Supplementary Note: Sequence variants of a nanobody directed at an antiterminator Q family protein from Bacillus

The target is an antiterminator Q family protein from Bacillus; the sequence used may be one domain of it.

Target sequence: METRRYTGDEAASDLIIDLKEAIRLAKLTDKQRDVLQLHYVFGYKQREIGAQLGIERSVVSRHLLAAEKKITKVYAHWSKLDRIGGYSI

Starting nanobody sequence: QVQLVESGGGLVQAGDSLRLSCAASGLTFSTYAMGWFRQAPGREREFVASISSSGLILYGTDSVKGRFAISRDNAKNTMYLQMNSLKPEDTAVYYCAADETNIGPGPWDYWGQGTQVTVSS

A model of the two together, with the target as the first chain:
Amino acid sequence: METRRYTGDEAASDLIIDLKEAIRLAKLTDKQRDVLQLHYVFGYKQREIGAQLGIERSVVSRHLLAAEKKITKVYAHWSKLDRIGGYSI
Amino acid sequence: QVQLVESGGGLVQAGDSLRLSCAASGLTFSTYAMGWFRQAPGREREFVASISSSGLILYGTDSVKGRFAISRDNAKNTMYLQMNSLKPEDTAVYYCAADETNIGPGPWDYWGQGTQVTVSS
């Protein structure tokens, strides 16, 4: 499995700040967090993630879907607040 | 107030081993991802290794993966980096970092002040 490069100190944009906060508010499980990180931050394919975590690819897919749904709920909530009282970030 | 304090750095010869420690306070250690980064003079900071709250371990390069081992002891609020078969190119300031989300782009939340590792040939 290839090792991925990453510095940890990249400059943040408004989109990145929002995404990081949405993930914090989504209250992901440990597995959801691990799978999300491996896939989106380190670029591993689902089969590779399954091999690394000792779970089947279908289980990886379900964790990703669940994580994405939780994050989407946070954005949906922010969109409702924006319609009611304006956007605050 | 969160504090991360690295220790265990020093001057060693190529081929030696060294163990770095990062003591954390002011946070719920078990819920944070912990990581090691390093910066050599005139170079960008680079990722060395991380260990998530669930124990997922990632290494920055293949050469590090075969020689370095990251671990954590949640009871002691401490993370470690065991560095074996050290090379002059491992010379850098090593930084401890902590991040609660441990996913997504952007900077890690907390950083230590760094510990110098110097490997002479």

All structures and all effects on binding described here are computed, not measured in an assay, and residues are numbered sequentially along each chain shown.

The first variant is built on the starting nanobody, which serves as the initial parent, and carries two CDR3 replacements, N102D and P107V. Carrying N102D/P107V, the binder is predicted to bind far worse than the parent, which is therefore retained. In the parent, N102 lies against the target's R33 and makes a hydrogen bond through its backbone to Q37, while P107 contacts D9 and makes a backbone hydrogen bond to K20. For the variant, the model gives no reliable placement of the binder, so there are no new contacts to compare. The contacts do not show which replacement is responsible.

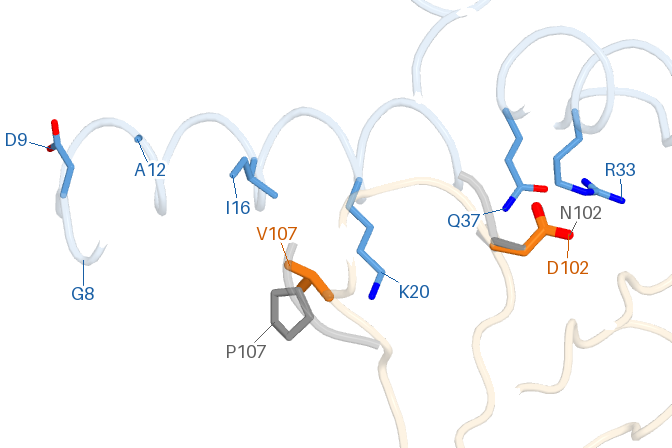
Close-up of N102D and P107V, with the old side chains in gray, the new ones in orange and target residues including K20, R33 and Q37 in blue. The close-ups each come from a single predicted structure, whose polar contacts are dashed; the discussion ignores those that don't recur across predictions.

The second variant joins A33L in CDR1 to E100L in CDR3. Here is the call for A33L/E100L: binding is predicted to be up, and the pair is carried forward as the new parent. A33 makes no consistent contact with the target, and L33 adds only a light touch on Q37. E100 grazes R24 and R33, whereas L100 lies firmly against R24. Elsewhere, L58 gains contact with Q37 and W111 with D9, while the backbone hydrogen bond from N102 to Q37 is lost. The gain may reflect the larger nonpolar surface of the two leucines, but the pair does not reveal how much each contributes.

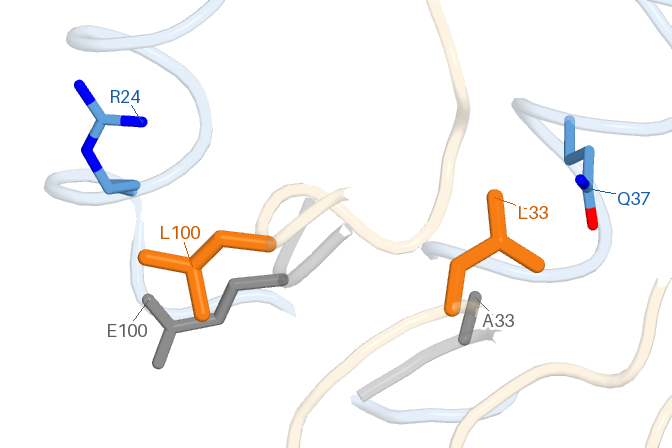
Close-up of A33L and E100L, with the target's R24 and Q37.

The third variant changes two neighboring CDR2 serines, S53T and S54R. Binding to the target under S53T/S54R is predicted to be severely impaired, and the parent stands. In the parent, S53 sits lightly beside the target's R33, and S54 rests on D30 and hydrogen-bonds to D34. The variant yields no dependable pose. Arginine could in principle complement the acidic D30 and D34, so charge alone does not account for the result; the much greater length of the side chain at position 54 is one possible reason. The two replacements are not separated.

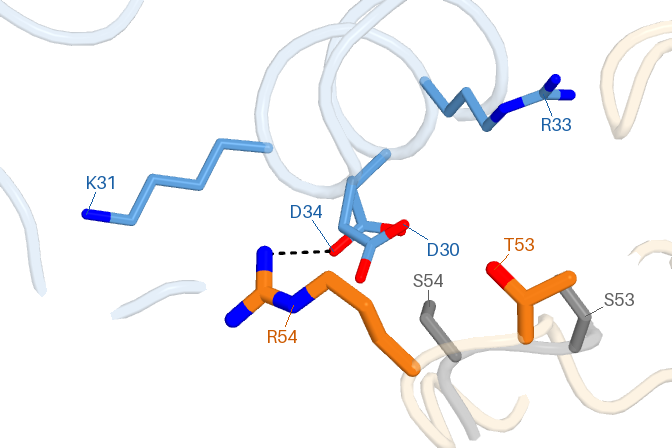
Close-up of S53T and S54R, with the target's D30, K31, R33 and D34.

The fourth variant makes one replacement in CDR3, I103F. Relative to the parent, I103F is predicted to weaken the association with the target, and it is not adopted. I103 nestles among the target's I23, R33, L36 and Q37. F103 keeps I23 and Q37, gives up R33 and L36, and reaches L19 and V41 instead, with a new backbone hydrogen bond to K20. Other parts of the interface shift too: R45 loses its salt bridge with D9, and F47 loses both its backbone hydrogen bond with Y6 and its contact with F42. The bulkier aromatic ring probably fits only by displacing its surroundings, so its new contacts come at a cost.

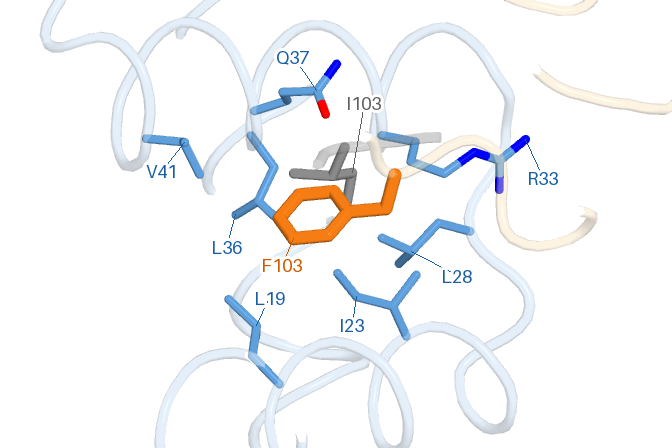
Close-up of I103F, with target residues including L19, I23, R33, L36, Q37 and V41.

The fifth variant replaces a CDR2 leucine, L56F. Carrying L56F, the binder is predicted to bind far worse than the parent, which remains in place. L56 lies against the target's D34 and L38, a modest side chain between an acidic residue and a nonpolar one. With phenylalanine there, the prediction no longer settles on a credible arrangement. Both side chains are nonpolar, so the difference is more likely one of size and shape than of polarity.

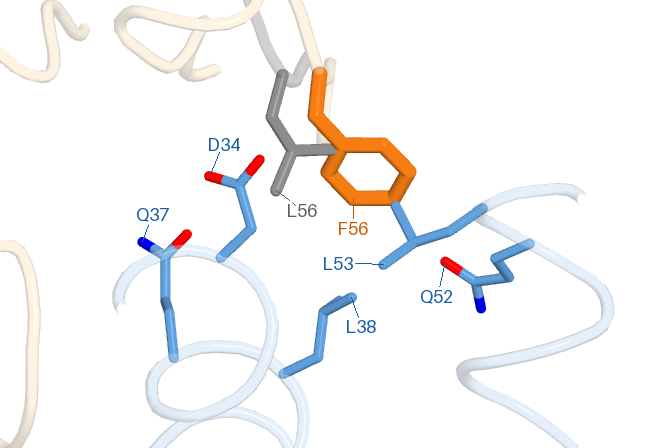
Close-up of L56F, with the target's D34, Q37, L38, Q52 and L53.

The sixth variant combines L58F in CDR2 with D99S in CDR3. Here is the call for L58F/D99S: binding is predicted to be sharply down, and the parent is kept. L58 covers the target's Q37, L38 and F42, while D99 forms a salt bridge with K20. No trustworthy pose emerges for the variant. Serine has no charge with which to hold K20, which may explain part of the loss, but the effect of L58F cannot be read from this pair.

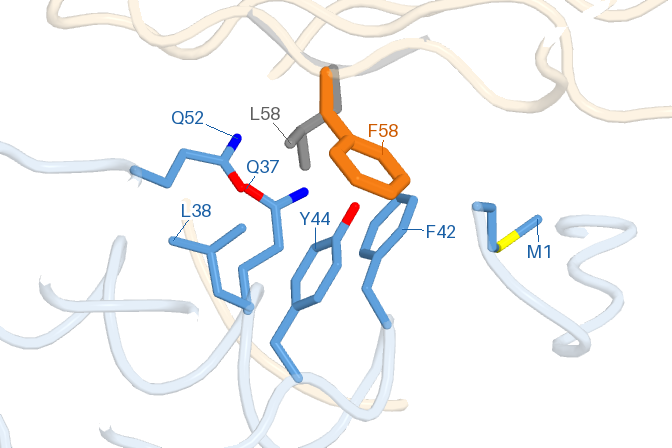
Close-up of L58F, from the variant that also carries D99S, laid onto the earlier design's pose, with target residues including Q37, L38 and F42.

The seventh variant is a CDR2 replacement, S52H. Binding to the target under S52H is predicted to be severely impaired, and the parent is unchanged. S52 makes only slight contact with the target's D34, so little direct interaction is at stake. Even so, the variant has no pose that can be relied on. Histidine is considerably larger than serine, and the site may lack room for it, although the contacts themselves do not demonstrate this.

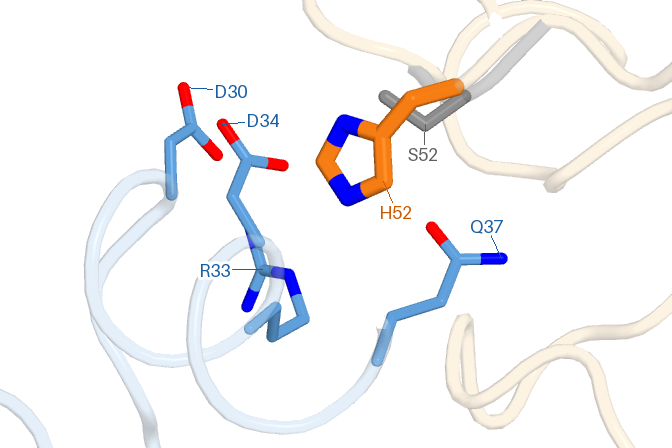
Close-up of S52H, laid onto the earlier design's pose, with the target's D30, R33, D34 and Q37.

The eighth variant tests position 99 of CDR3 by itself, with D99N. Relative to the parent, D99N is predicted to weaken the association with the target greatly, and it is set aside. D99 makes a salt bridge with the target's K20. Asparagine is nearly the same size and still polar, but it is neutral, and the predicted complex loses its definition. Because the shape is so nearly conserved, the missing negative charge is the likely reason.

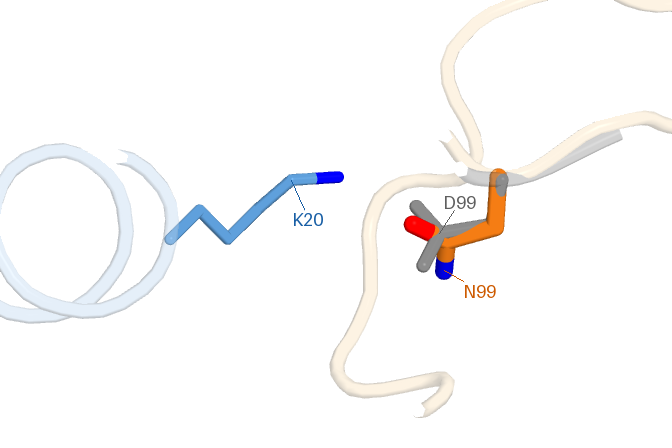
Close-up of D99N, with the target's K20.

The ninth variant makes the same kind of exchange at another CDR3 aspartate, D109N. Carrying D109N, the binder is predicted to bind worse than the parent, and the replacement is not kept. D109 also forms a salt bridge with the target's K20; N109 merely brushes that lysine. Here the complex is still modelled clearly. I103 gains a backbone hydrogen bond to Q37 and P105 one to K20, while W111 loses contact with D9. The new hydrogen bonds apparently do not make up for the lost charge pairing.

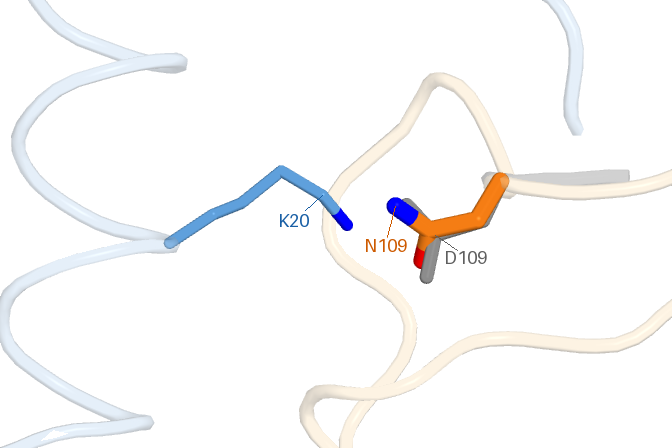
Close-up of D109N, with the target's K20.

The tenth variant pairs L33I in CDR1 with D99S in CDR3. Here is the call for L33I/D99S: binding is predicted to be far down, and the parent holds. L33 has only a glancing contact with the target's Q37, whereas D99 supplies the salt bridge to K20. The variant has no well-defined pose. Since D99N alone is similarly damaging, loss of the acid could be sufficient explanation; what L33I does by itself remains unknown.

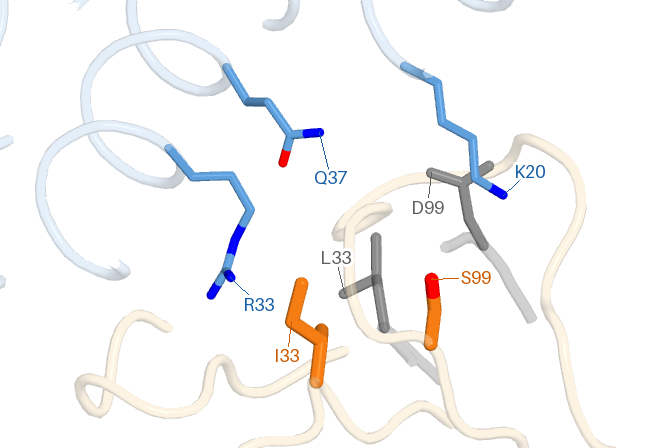
Close-up of L33I and D99S, with the target's K20, R33 and Q37.

The eleventh variant places a histidine at the same CDR3 position, D99H. Binding to the target under D99H is predicted to be severely impaired, and the parent continues. The salt bridge between D99 and the target's K20 is again what is at risk, and again the model finds no convincing placement. Histidine is polar but cannot offer the negative charge that would attract a lysine, which fits the behavior of the other replacements at this position.

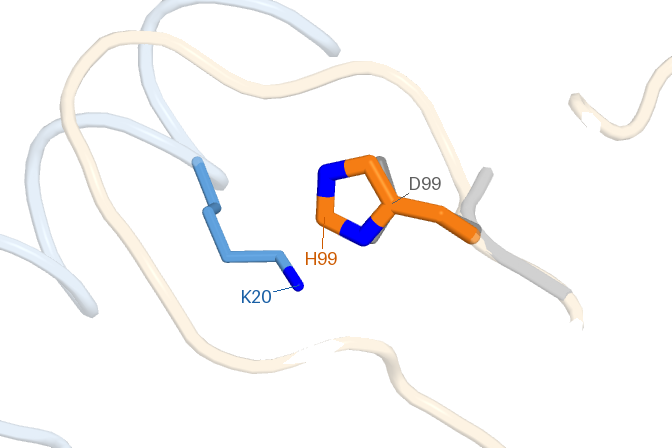
Close-up of D99H, laid onto the earlier design's pose, with the target's K20.

The twelfth variant returns to position 100 in CDR3, with L100R. Relative to the parent, L100R is predicted to weaken the association with the target, and L100 is retained. L100 lies along the target's R24. R100 has no lasting contact with the target, and P107 also loses its contact with D9. Two positively charged arginines repel each other, a plausible reason for the new side chain to turn away from R24.

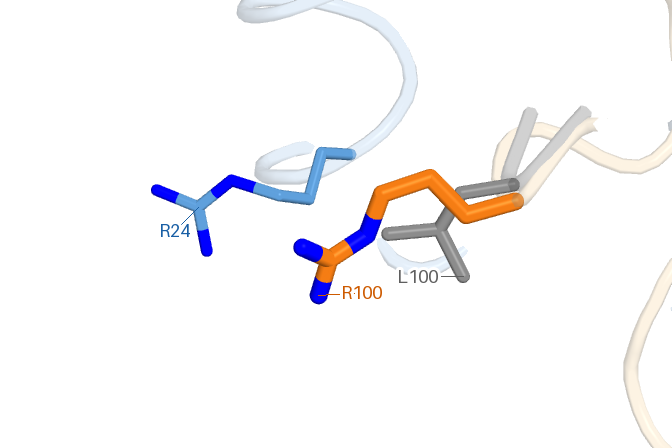
Close-up of L100R, with the target's R24.

The thirteenth variant combines L56Y in CDR2 with G106V in CDR3. Carrying L56Y/G106V, the binder is predicted to bind far worse than the parent, which is kept. L56 contacts the target's D34 and L38, and G106 lies loosely near G8, E10 and I16. The variant gives no pose worth interpreting. Tyrosine, like the phenylalanine tried before it, puts a bulky ring at position 56, and that may be enough to cause the loss. Any contribution from G106V is unresolved.

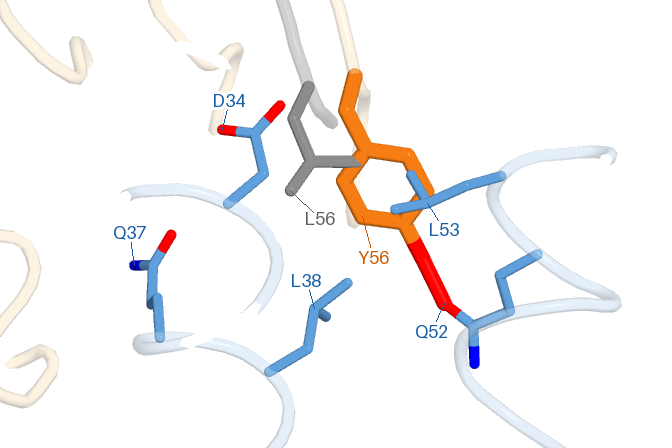
Close-up of L56Y, from the variant that also carries G106V, with the target's D34, Q37, L38, Q52 and L53.

The fourteenth variant joins L58T in CDR2 to P105L in CDR3. Here is the call for L58T/P105L: binding is predicted to be up, and both replacements pass into the new parent. L58 spans the target's Q37, L38 and F42; T58 keeps only F42. P105 contacts L19, and L105 contacts both L19 and V41. I103 also gains a backbone hydrogen bond to Q37, while F37 loses T7 and G8 and R45 loses its salt bridge with D9. The added nonpolar contact of L105 may help offset these losses, but the two replacements are not tested apart.

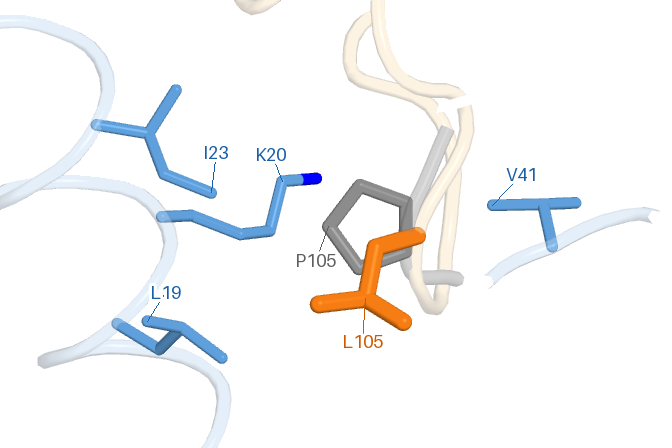
Close-up of P105L, from the variant that also carries L58T, with the target's L19, K20, I23 and V41.

The fifteenth variant is N102D in CDR3, now without P107V. Binding to the target under N102D is predicted to be improved, and the replacement is carried forward. N102 already lies against the target's R33; D102 keeps that contact and adds a salt bridge, and I103 gains contact with Q37. Opposite charges offer a simple explanation. The result also casts suspicion on P107V in the first variant, though the parent has changed since then.

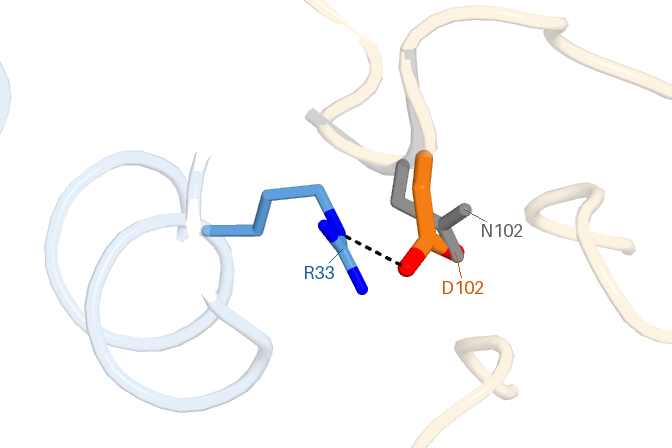
Close-up of N102D, with the target's R33.

The sixteenth variant revisits the CDR2 serines with S53E and S54H. Relative to the parent, S53E/S54H is predicted to weaken the association with the target, and it is not adopted. S53 lightly touches the target's D30 and R33. E53 forms a salt bridge with R33 but also brings its negative charge close to that of D30. S54 contacts D30 and hydrogen-bonds to D34; H54 preserves both interactions and adds packing against D34. Repulsion between E53 and D30 may outweigh the gains, although the pair leaves this uncertain.

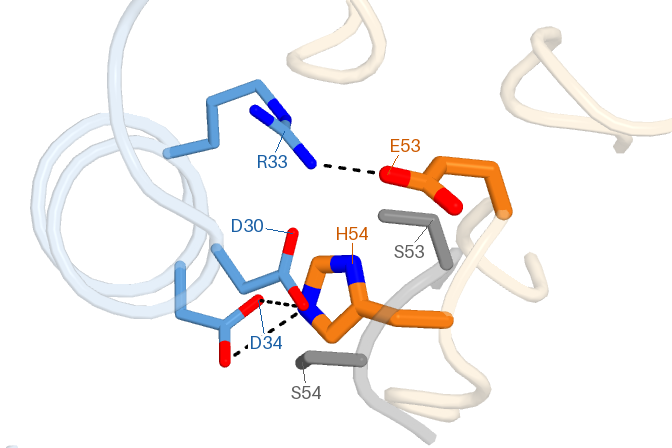
Close-up of S53E and S54H, with the target's D30, R33 and D34.

The overall best is therefore the parent that carries A33L, E100L, L58T, P105L and N102D, and it is predicted to bind far better than the starting nanobody.

Final nanobody sequence: QVQLVESGGGLVQAGDSLRLSCAASGLTFSTYLMGWFRQAPGREREFVASISSSGLITYGTDSVKGRFAISRDNAKNTMYLQMNSLKPEDTAVYYCAADLTDIGLGPWDYWGQGTQVTVSS

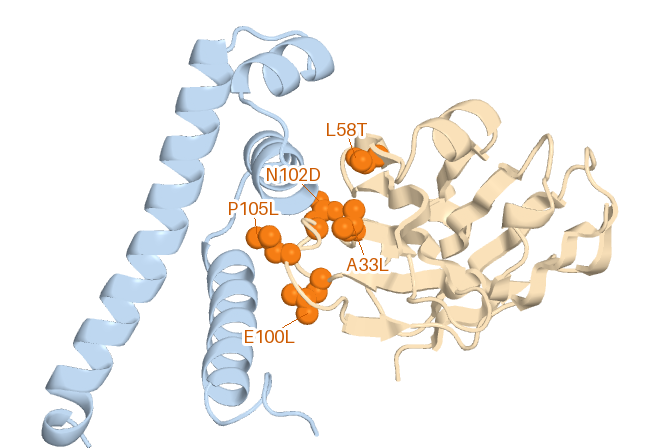
The whole final complex, with the target in pale blue, the binder in pale orange and the side chains that differ from the start shown as orange spheres.

Taken together, the predictions favor a binder whose CDR3 places negative charge opposite the target's basic residues. Position 99 calls for aspartate facing K20: the neutral N99 and the histidine H99 each fail alone, and S99 fails in both of its pairings. Position 109 also favors aspartate toward K20, with a smaller penalty for asparagine. Aspartate suits position 102, where it meets R33. Between these charges, position 103 favors isoleucine over phenylalanine in the pocket formed by I23, R33, L36 and Q37, and position 100 favors leucine over arginine beside R24.

CDR2 appears to need restraint in size. Leucine at position 56 fits against D34 and L38, where aromatic rings are best avoided. Serine is preferred to histidine at position 52, and the serines at 53 and 54 outperform both pairs of larger replacements, though neither position is tested alone. Threonine at 58, beside F42, and leucine at 105, which contacts Y40 and V41 in the final complex, are favored only as a pair. The benefit of leucine at 33 is likewise tied to its partner at 100. Proline at 107, with its backbone hydrogen bond to K20, is prudent to keep, since the only variant that alters it fares badly. Above all, the predictions advise against removing the acids that face K20, adding positive charge beside R24, or forcing bulk into CDR2.